# Mutating a minibinder against CysO-cysteine peptidase

The surface that the binder covered on CysO-cysteine peptidase consisted mainly of two helices and their neighbouring loops. One helix presented a hydrophobic patch of proline, valine and phenylalanine, followed by basic side chains. The other offered a leucine among charged residues.

Target sequence: MIIDRDIIEQMIAHAEQEAPIEACGYLAGIGGRVTRRYPLTNAEGREDHYTADPVEQFAVHKAVRQEGLEILAAYHSHPVTPARPSAEDIRLAHDPDLLYIIVSLAGEKKSVKGFYIREGEVSEEPLVVES

The starting design was a three-helix minibinder of 66 residues: RSEEEEHMEEDIEKIVKQVLKYYESRYGDKDKAKEKTREFFDRHMHRFKEKDARIVVRVLDKVFGQ

This is the structural model for those sequences.
Amino acid sequence: MIIDRDIIEQMIAHAEQEAPIEACGYLAGIGGRVTRRYPLTNAEGREDHYTADPVEQFAVHKAVRQEGLEILAAYHSHPVTPARPSAEDIRLAHDPDLLYIIVSLAGEKKSVKGFYIREGEVSEEPLVVES
Amino acid sequence: RSEEEEHMEEDIEKIVKQVLKYYESRYGDKDKAKEKTREFFDRHMHRFKEKDARIVVRVLDKVFGQ
Repeated sequence: MIIDRDIIEQMIAHAEQEAPIEACGYLAGIGGRVTRRYPLTNAEGREDHYTADPVEQFAVHKAVRQEGLEILAAYHSHPVTPARPSAEDIRLAHDPDLLYIIVSLAGEKKSVKGFYIREGEVSEEPLVVES
Repeated sequence: RSEEEEHMEEDIEKIVKQVLKYYESRYGDKDKAKEKTREFFDRHMHRFKEKDARIVVRVLDKVFGQ
């Protein structure tokens, strides 16, 4: 998955702004290249789970379709745990073709990693950052 | 029904099912999860445009077998 550097930085900034609440959003583009970020409101406001605002989610689906793009990834933050899917993240994953990106604020360096989750199996997908 | 309306209904169905799956995991009770999912969407219903809200209601009824 190819992703613009400014989108990486925007996801990290979003995670920092919302901490300790989990931040979430969609990433869109074409052909495995992310060019758009759609931040979403966490409707539940929980530190250990996110539920994206459903009005915003629907609006993003429409906008992405109108732009001729695809939703390529969903991201959420882990304010205190590493950048890897939790057991809950794995259980709740419903789209085998969606890249799940986790932004971790744990430790001294922020970490951003992407995963495919297929039938409970986690596979890390490298993020190729472009500037 | 147009192709665009079919896509919009599919989008809403994904969103509804994801919320339902979360409440199923949280409560461990399918009837409770359906109740919580409908409550979640009802809290936001006034923020949808009228035509979109009709799709949401239709999807909730379909997913819950109503």

Every statement about binding below came from prediction, with structures and outcomes alike computed rather than measured. Each trial mutated the best design so far, called the baseline.

## Trial 1: p.Ile12Leu and p.Arg26Tyr

In binder helix 1, Ile12 rested on target Phe58, and Arg26 lay near the like-charged target Arg46. After both mutations, predicted affinity was about the same, and the baseline stood. Leu12 kept the hydrophobic contact, while Tyr26 only grazed Arg46. Removing the apparent repulsion brought no evident benefit.

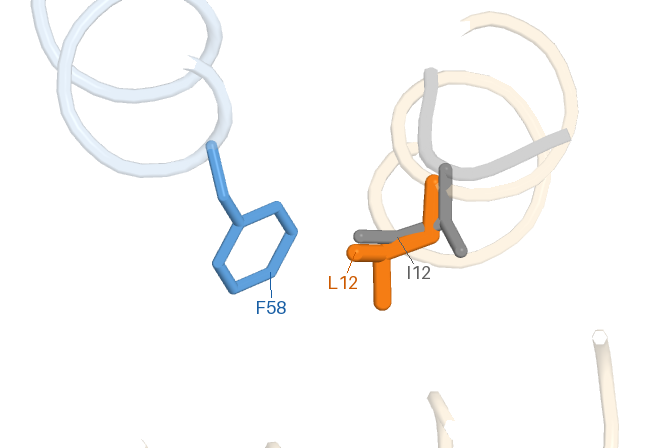
p.Ile12Leu beside target Phe58, with the old side chain gray, the new one orange and target residues blue. Each close-up shows one of several predicted models, with close polar atoms joined by dashes; a bond that most other predictions lack is treated as absent in the text.

## Trial 2: p.Ile15Val and p.Arg43Met

Binder Ile15 lay against target Pro54, Gln57 and Phe58, while Arg43, in helix 2, formed a salt bridge with target Glu44. For this pair, predicted binding became far worse, and both were discarded. The shorter Val15 no longer reached Phe58, and Met43 made no lasting contact. Either loss could have been responsible.

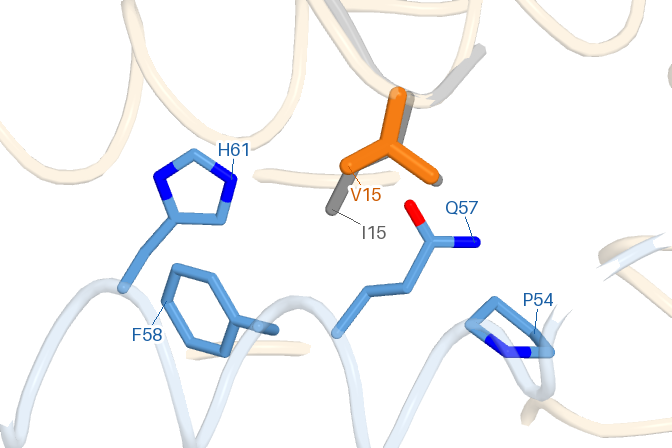
p.Ile15Val with target Pro54, Gln57, Phe58 and His61.

## Trial 3: p.Asp11Ala and p.Tyr22Gln

Binder Asp11 touched target Phe58 and His61 and paired with Arg65; binder Tyr22 touched target His49 and Leu92. With both replaced, the modelled binder plausibly bound about as well, leaving the baseline unchanged.

Ala11 retained only His61. Gln22 kept Leu92 and hydrogen-bonded to target Thr51 and the Tyr50 backbone, perhaps offsetting the lost salt bridge. Target Glu44 switched partners from binder Arg43 to Arg26.

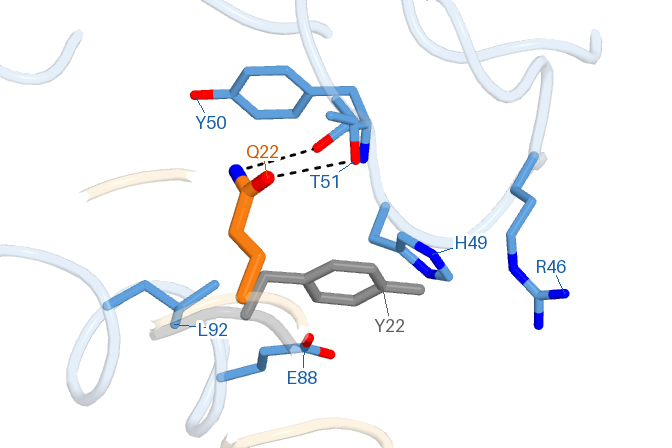
p.Tyr22Gln with target His49, Tyr50, Thr51 and Leu92.

## Trial 4: p.Asp11Gly and p.Phe41Leu

Binder Asp11, the partner of target Arg65, was mutated alongside Phe41, which met target Pro54 from helix 2. Afterwards, the binder was predicted to bind more loosely and was set aside. Leu41 still met Pro54, but Gly11 merely brushed target His61, and binder Ile15 lost Pro54 and Phe58. Glycine, a poor helix former, may have unsettled helix 1.

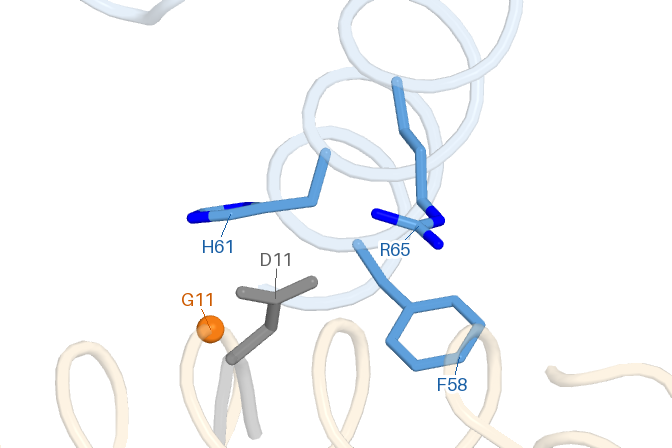
p.Asp11Gly with target Phe58, His61 and Arg65.

## Trial 5: p.Ile12Val and p.Phe41Leu

Binder Ile12 and Phe41 contacted target Phe58 and Pro54, respectively. After these mutations, computed affinity was essentially unchanged, and neither was kept. Both contacts survived, although binder Gln18 left target His94. Somewhat smaller hydrophobic residues apparently sufficed, which pointed to glycine as the problem in trial 4.

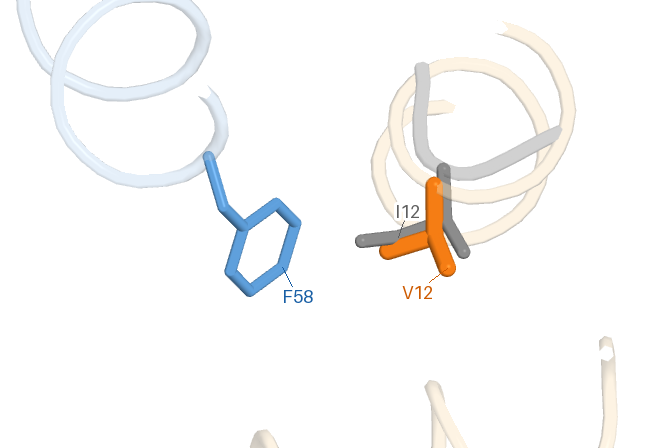
p.Ile12Val beside target Phe58.

## Trial 6: p.Asp11Gly and p.Arg26Tyr

Binder Asp11 and Arg26 faced target Arg65 and Arg46, respectively. Here, predicted binding became far worse, and the baseline remained. Tyr26 lay against Arg46 and hydrogen-bonded to it, but the Asp11 salt bridge vanished and binder Ile15 again lost target Pro54 and Phe58. Since the alanine variant had tolerated losing that bridge, backbone flexibility seemed the likelier cause.

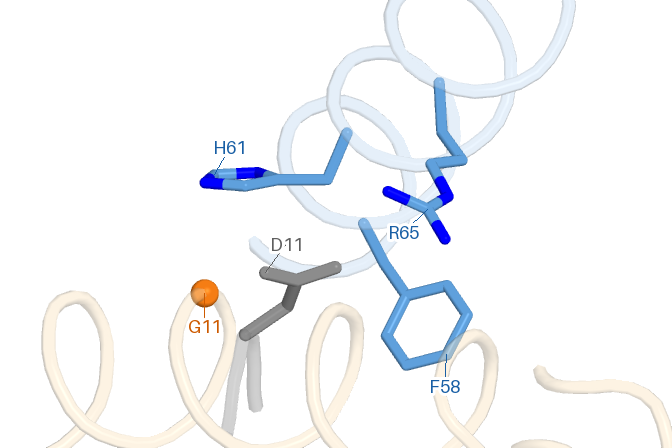
p.Asp11Gly near target Phe58, His61 and Arg65.

## Trial 7: p.Met8Tyr and p.Ser25Tyr

Toward opposite ends of binder helix 1, Met8 touched target Phe58 and Ser25 scarcely reached target Arg91 and Leu92. With two tyrosines in place, the modelled binder plausibly bound better, and it became the baseline.

Tyr8 covered target Phe58 and Lys62, while Tyr25 spread across target Glu88, Arg91 and Leu92. The rings probably buried more surface, though their contributions could not be separated.

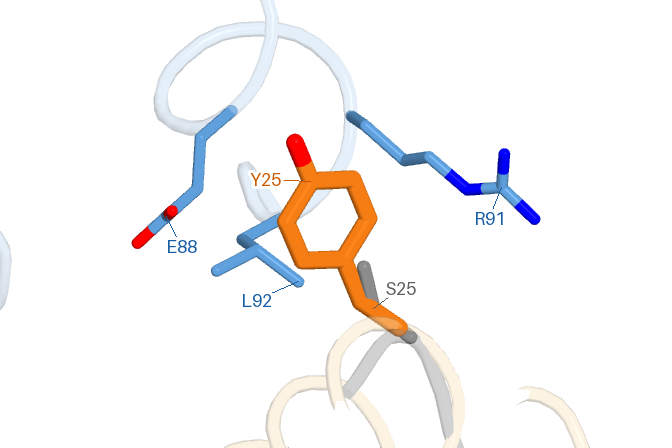
p.Ser25Tyr with target Glu88, Arg91 and Leu92.

## Trial 8: p.Phe41Leu and p.Phe48Met

Binder Phe41 touched target Pro54, and Phe48, in a binder loop, spanned target Pro54, Val55 and Phe58. After both mutations, the binder was expected to bind more loosely and was dropped. Leu41 held Pro54, but Met48 and binder Ile15 lost it. Because Leu41 had been tolerated earlier, the missing ring at position 48 was the stronger suspect.

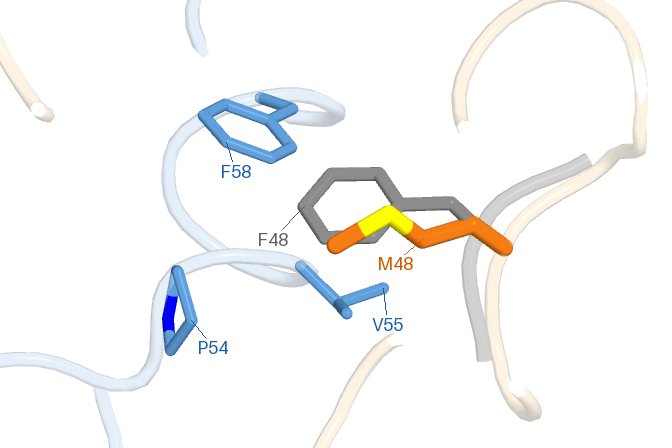
p.Phe48Met with target Pro54, Val55 and Phe58.

## Trial 9: p.Ile12Asn and p.Tyr25Thr

Binder Ile12 sat on target Phe58, and Tyr25 on target Glu88, Arg91 and Leu92. After their replacement, predicted affinity was far lower, so the baseline stood. Asn12 still touched Phe58, whereas Thr25 retained only Arg91. Burying an amide against an aromatic ring and shrinking the second contact could both have been costly.

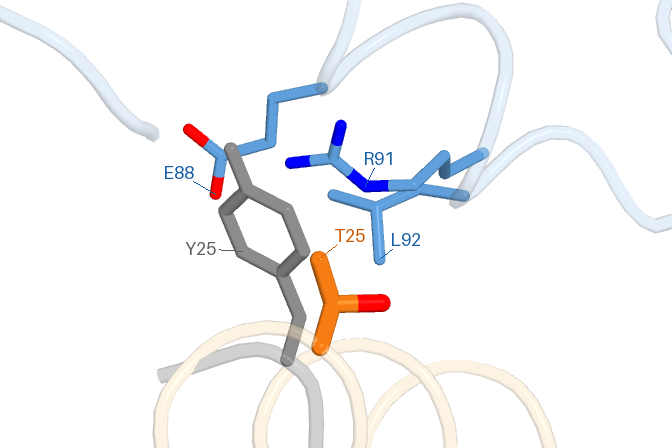
p.Tyr25Thr with target Glu88, Arg91 and Leu92.

## Trial 10: p.His7Gln and p.Tyr25Asp

Binder His7 leaned on target Arg65, while Tyr25 covered the patch around target Arg91. For these mutations, predicted binding stayed roughly where it was, and neither was adopted. Gln7 preserved its contact. Asp25 touched Leu92 and formed a salt bridge with Arg91, which perhaps compensated for the lost ring despite the nearby target Glu88.

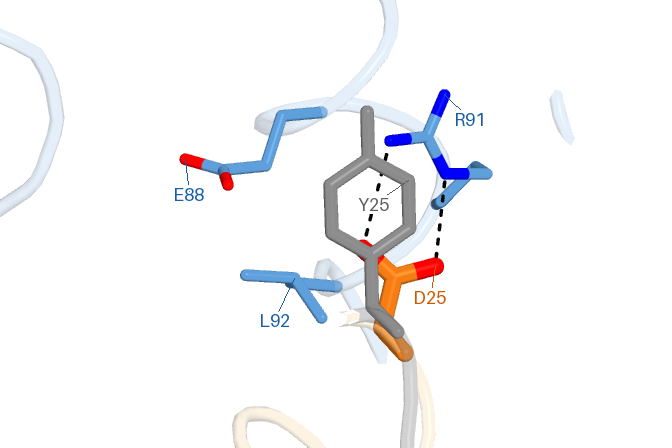
p.Tyr25Asp with target Glu88, Arg91 and Leu92.

## Trial 11: p.Tyr22Phe and p.Arg26Tyr

Binder Tyr22 contacted target His49 and Leu92, and Arg26 neighboured target Arg46. With both mutations present, the modelled binder plausibly bound worse and was rejected. Phe22 lost Leu92, and Tyr26 hardly met Arg46. As tyrosine and glutamine both reached Leu92, a polar tip may have helped position residue 22.

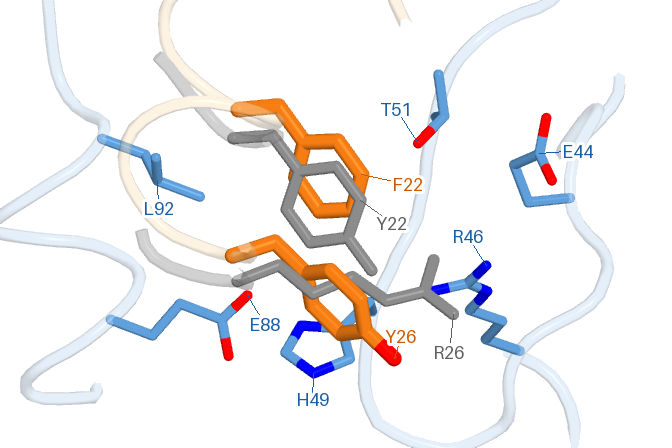
p.Tyr22Phe and p.Arg26Tyr with target Arg46, His49 and Leu92.

## Trial 12: p.Ile15Leu and p.Tyr25Glu

Binder Ile15 bridged target Pro54, Gln57 and Phe58; Tyr25 covered target Glu88, Arg91 and Leu92. After these mutations, the binder was predicted to bind far more loosely and was discarded.

Leu15 retained only Gln57. Glu25 paired with Arg91 but lost Leu92 and lay near Glu88. Since aspartate had been tolerated there, leucine's different branching seemed a likelier cause than the added charge.

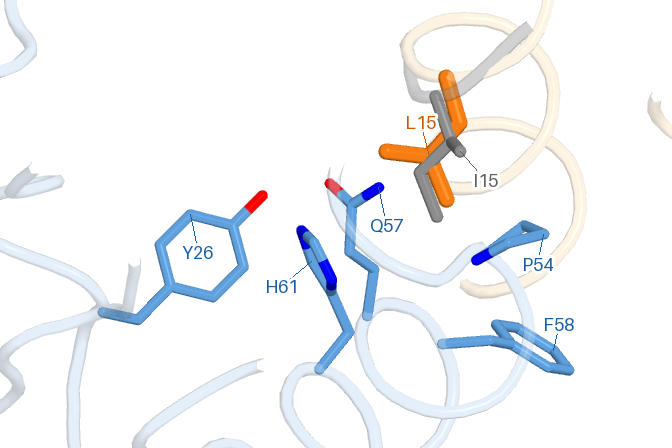
p.Ile15Leu with target Pro54, Gln57 and Phe58.

## Trial 13: p.Ile12Leu and p.Lys21Trp

Binder Ile12 touched target Phe58. Binder Lys21 lay on target Leu92 and hydrogen-bonded to the backbone of Arg91 and Ala93. After both mutations, predicted affinity was higher, and both entered the baseline.

Leu12 kept Phe58, while Trp21 traded lysine's contacts for packing against target His94. The broad indole ring plausibly helped, given the neutral result with Leu12 in trial 1, but it was never tested alone.

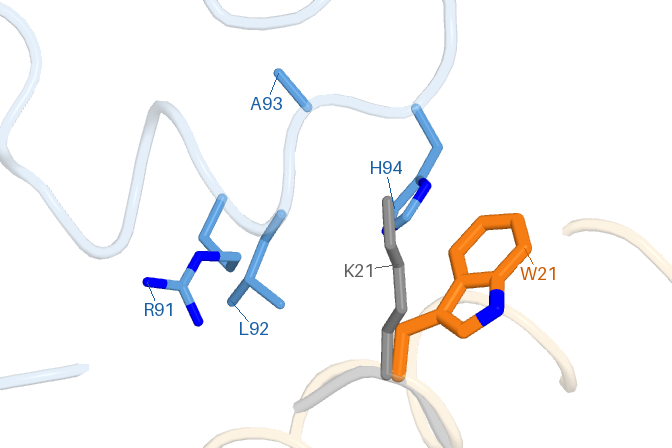
p.Lys21Trp with target Arg91, Leu92, Ala93 and His94.

## Trial 14: p.Phe40Ile and p.Phe41Thr

In binder helix 2, Phe40 touched target Ala43, Thr51 and Pro54, and Phe41 shared Pro54. For this pair, computed binding became far worse, and both phenylalanines stayed. Neither replacement held a stable contact, and binder His44 and Phe48 also lost Pro54. The small, branched residues probably could not enclose the proline.

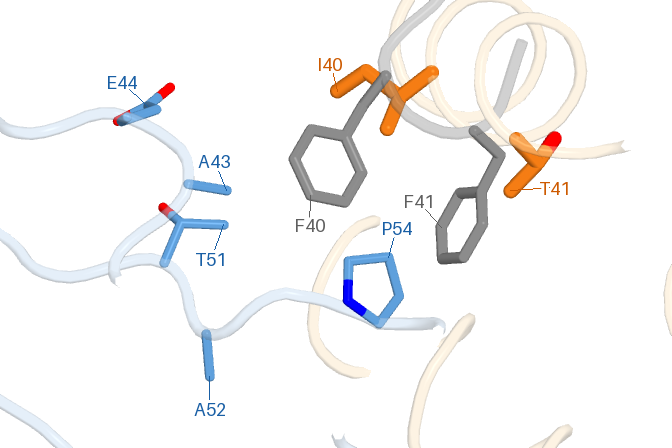
p.Phe40Ile and p.Phe41Thr with target Ala43, Thr51 and Pro54.

## Trial 15: p.Tyr23Phe and p.Phe40Tyr

Binder Tyr23 hydrogen-bonded to target Glu44, and Phe40 nestled against target Ala43, Thr51 and Pro54. With these mutations in place, the modelled binder plausibly bound worse and was not retained. Tyr40 kept its packing and added a hydrogen bond to the backbone of target Ala52, but Phe23 could not bond to Glu44. That loss, or the cost of burying a new hydroxyl, may have outweighed the gain.

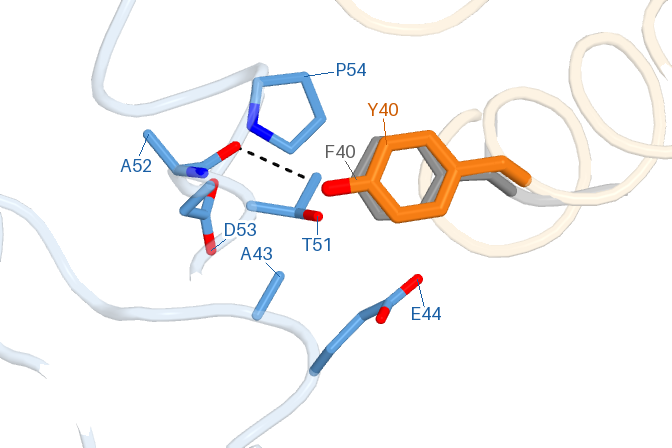
p.Phe40Tyr with target Ala43, Thr51, Ala52 and Pro54.

## Trial 16: p.Tyr8Leu and p.Gln18Thr

Binder Tyr8 covered target Phe58 and Lys62, while Gln18 skimmed target Tyr26 and Gln57. After both mutations, looser binding was predicted, and the baseline held. Leu8 kept both partners, and Thr18 made no persistent contact. These small differences did not explain the decline.

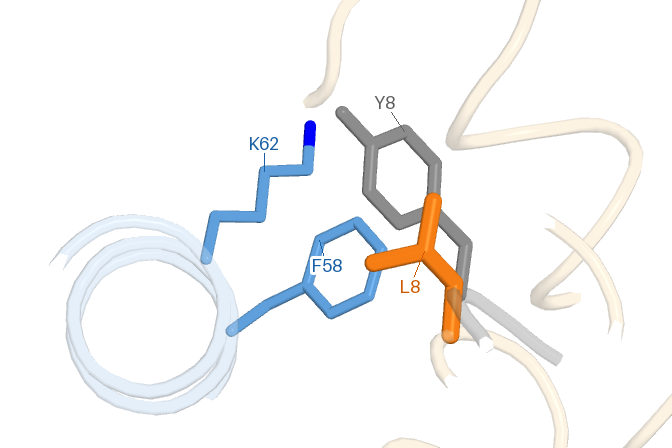
p.Tyr8Leu with target Phe58 and Lys62.

## Trial 17: p.Tyr8Asp and p.Asp52Glu

Binder Tyr8 and Asp52, the latter in helix 3, both met target Phe58 and Lys62, with Asp52 supplying a salt bridge. After the mutations, predicted affinity was about the same, and neither was carried forward. Both new residues touched Phe58, and the bridge to Lys62 moved to Asp8, suggesting an even exchange.

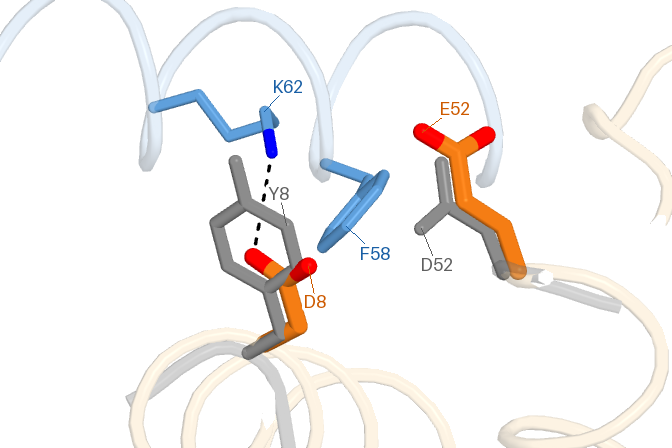
p.Tyr8Asp and p.Asp52Glu with target Phe58 and Lys62.

## Trial 18: p.Tyr23Arg and p.Arg47Pro

Binder Tyr23 bonded to target Glu44, while Arg47 paired with target Asp53 and touched Val55. Here, predicted binding became far worse, and both mutations were dropped. Arg23 formed a salt bridge with Glu44, but Pro47 lost both partners, and binder Phe48 left target Pro54. Proline may also have distorted the end of helix 2.

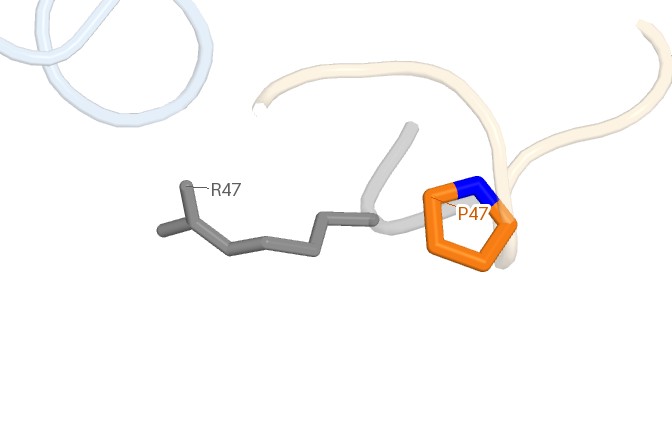
p.Arg47Pro, with the old binder laid onto the new pose and no target residue close enough to draw.

## What the target wants from a binder

The best design came from trial 13 and carried p.Met8Tyr, p.Ile12Leu, p.Lys21Trp and p.Ser25Tyr. It was predicted to bind far better than the starting design, with a confidently modelled interface.

Final sequence: RSEEEEHYEEDLEKIVKQVLWYYEYRYGDKDKAKEKTREFFDRHMHRFKEKDARIVVRVLDKVFGQ

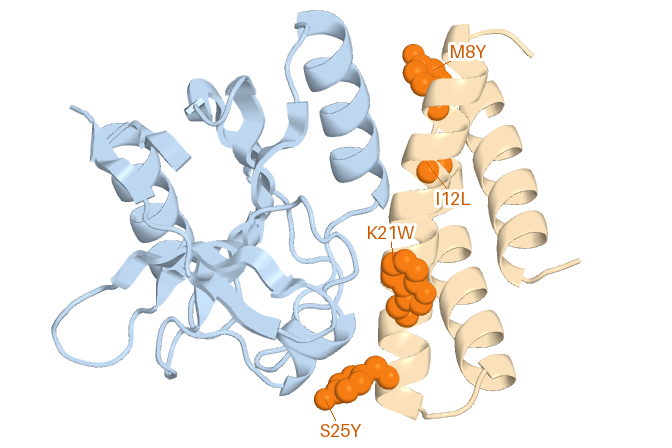
The final complex, with the target pale blue, the binder pale orange and the mutated side chains as orange spheres.

The predictions favored a hydrophobic core around target Pro54 and Phe58, built from binder Ile15, Phe40 and Phe48, with more freedom among nonpolar residues at positions 12 and 41. At the edges, they favored binder Tyr8 against target Lys62, Trp21 against target His94, and Tyr25 across target Arg91 and Leu92. A salt-bridging aspartate appeared acceptable at position 8 or 25.

They also favored keeping a polar tip at binder position 22, Tyr23 and Arg43 facing target Glu44, and Arg47 facing target Asp53. The changes to avoid, all inferred from paired mutations, were glycine or proline in the contacting helices, a polar residue at position 12, reshaping Ile15, and removing the rings at positions 40 and 48.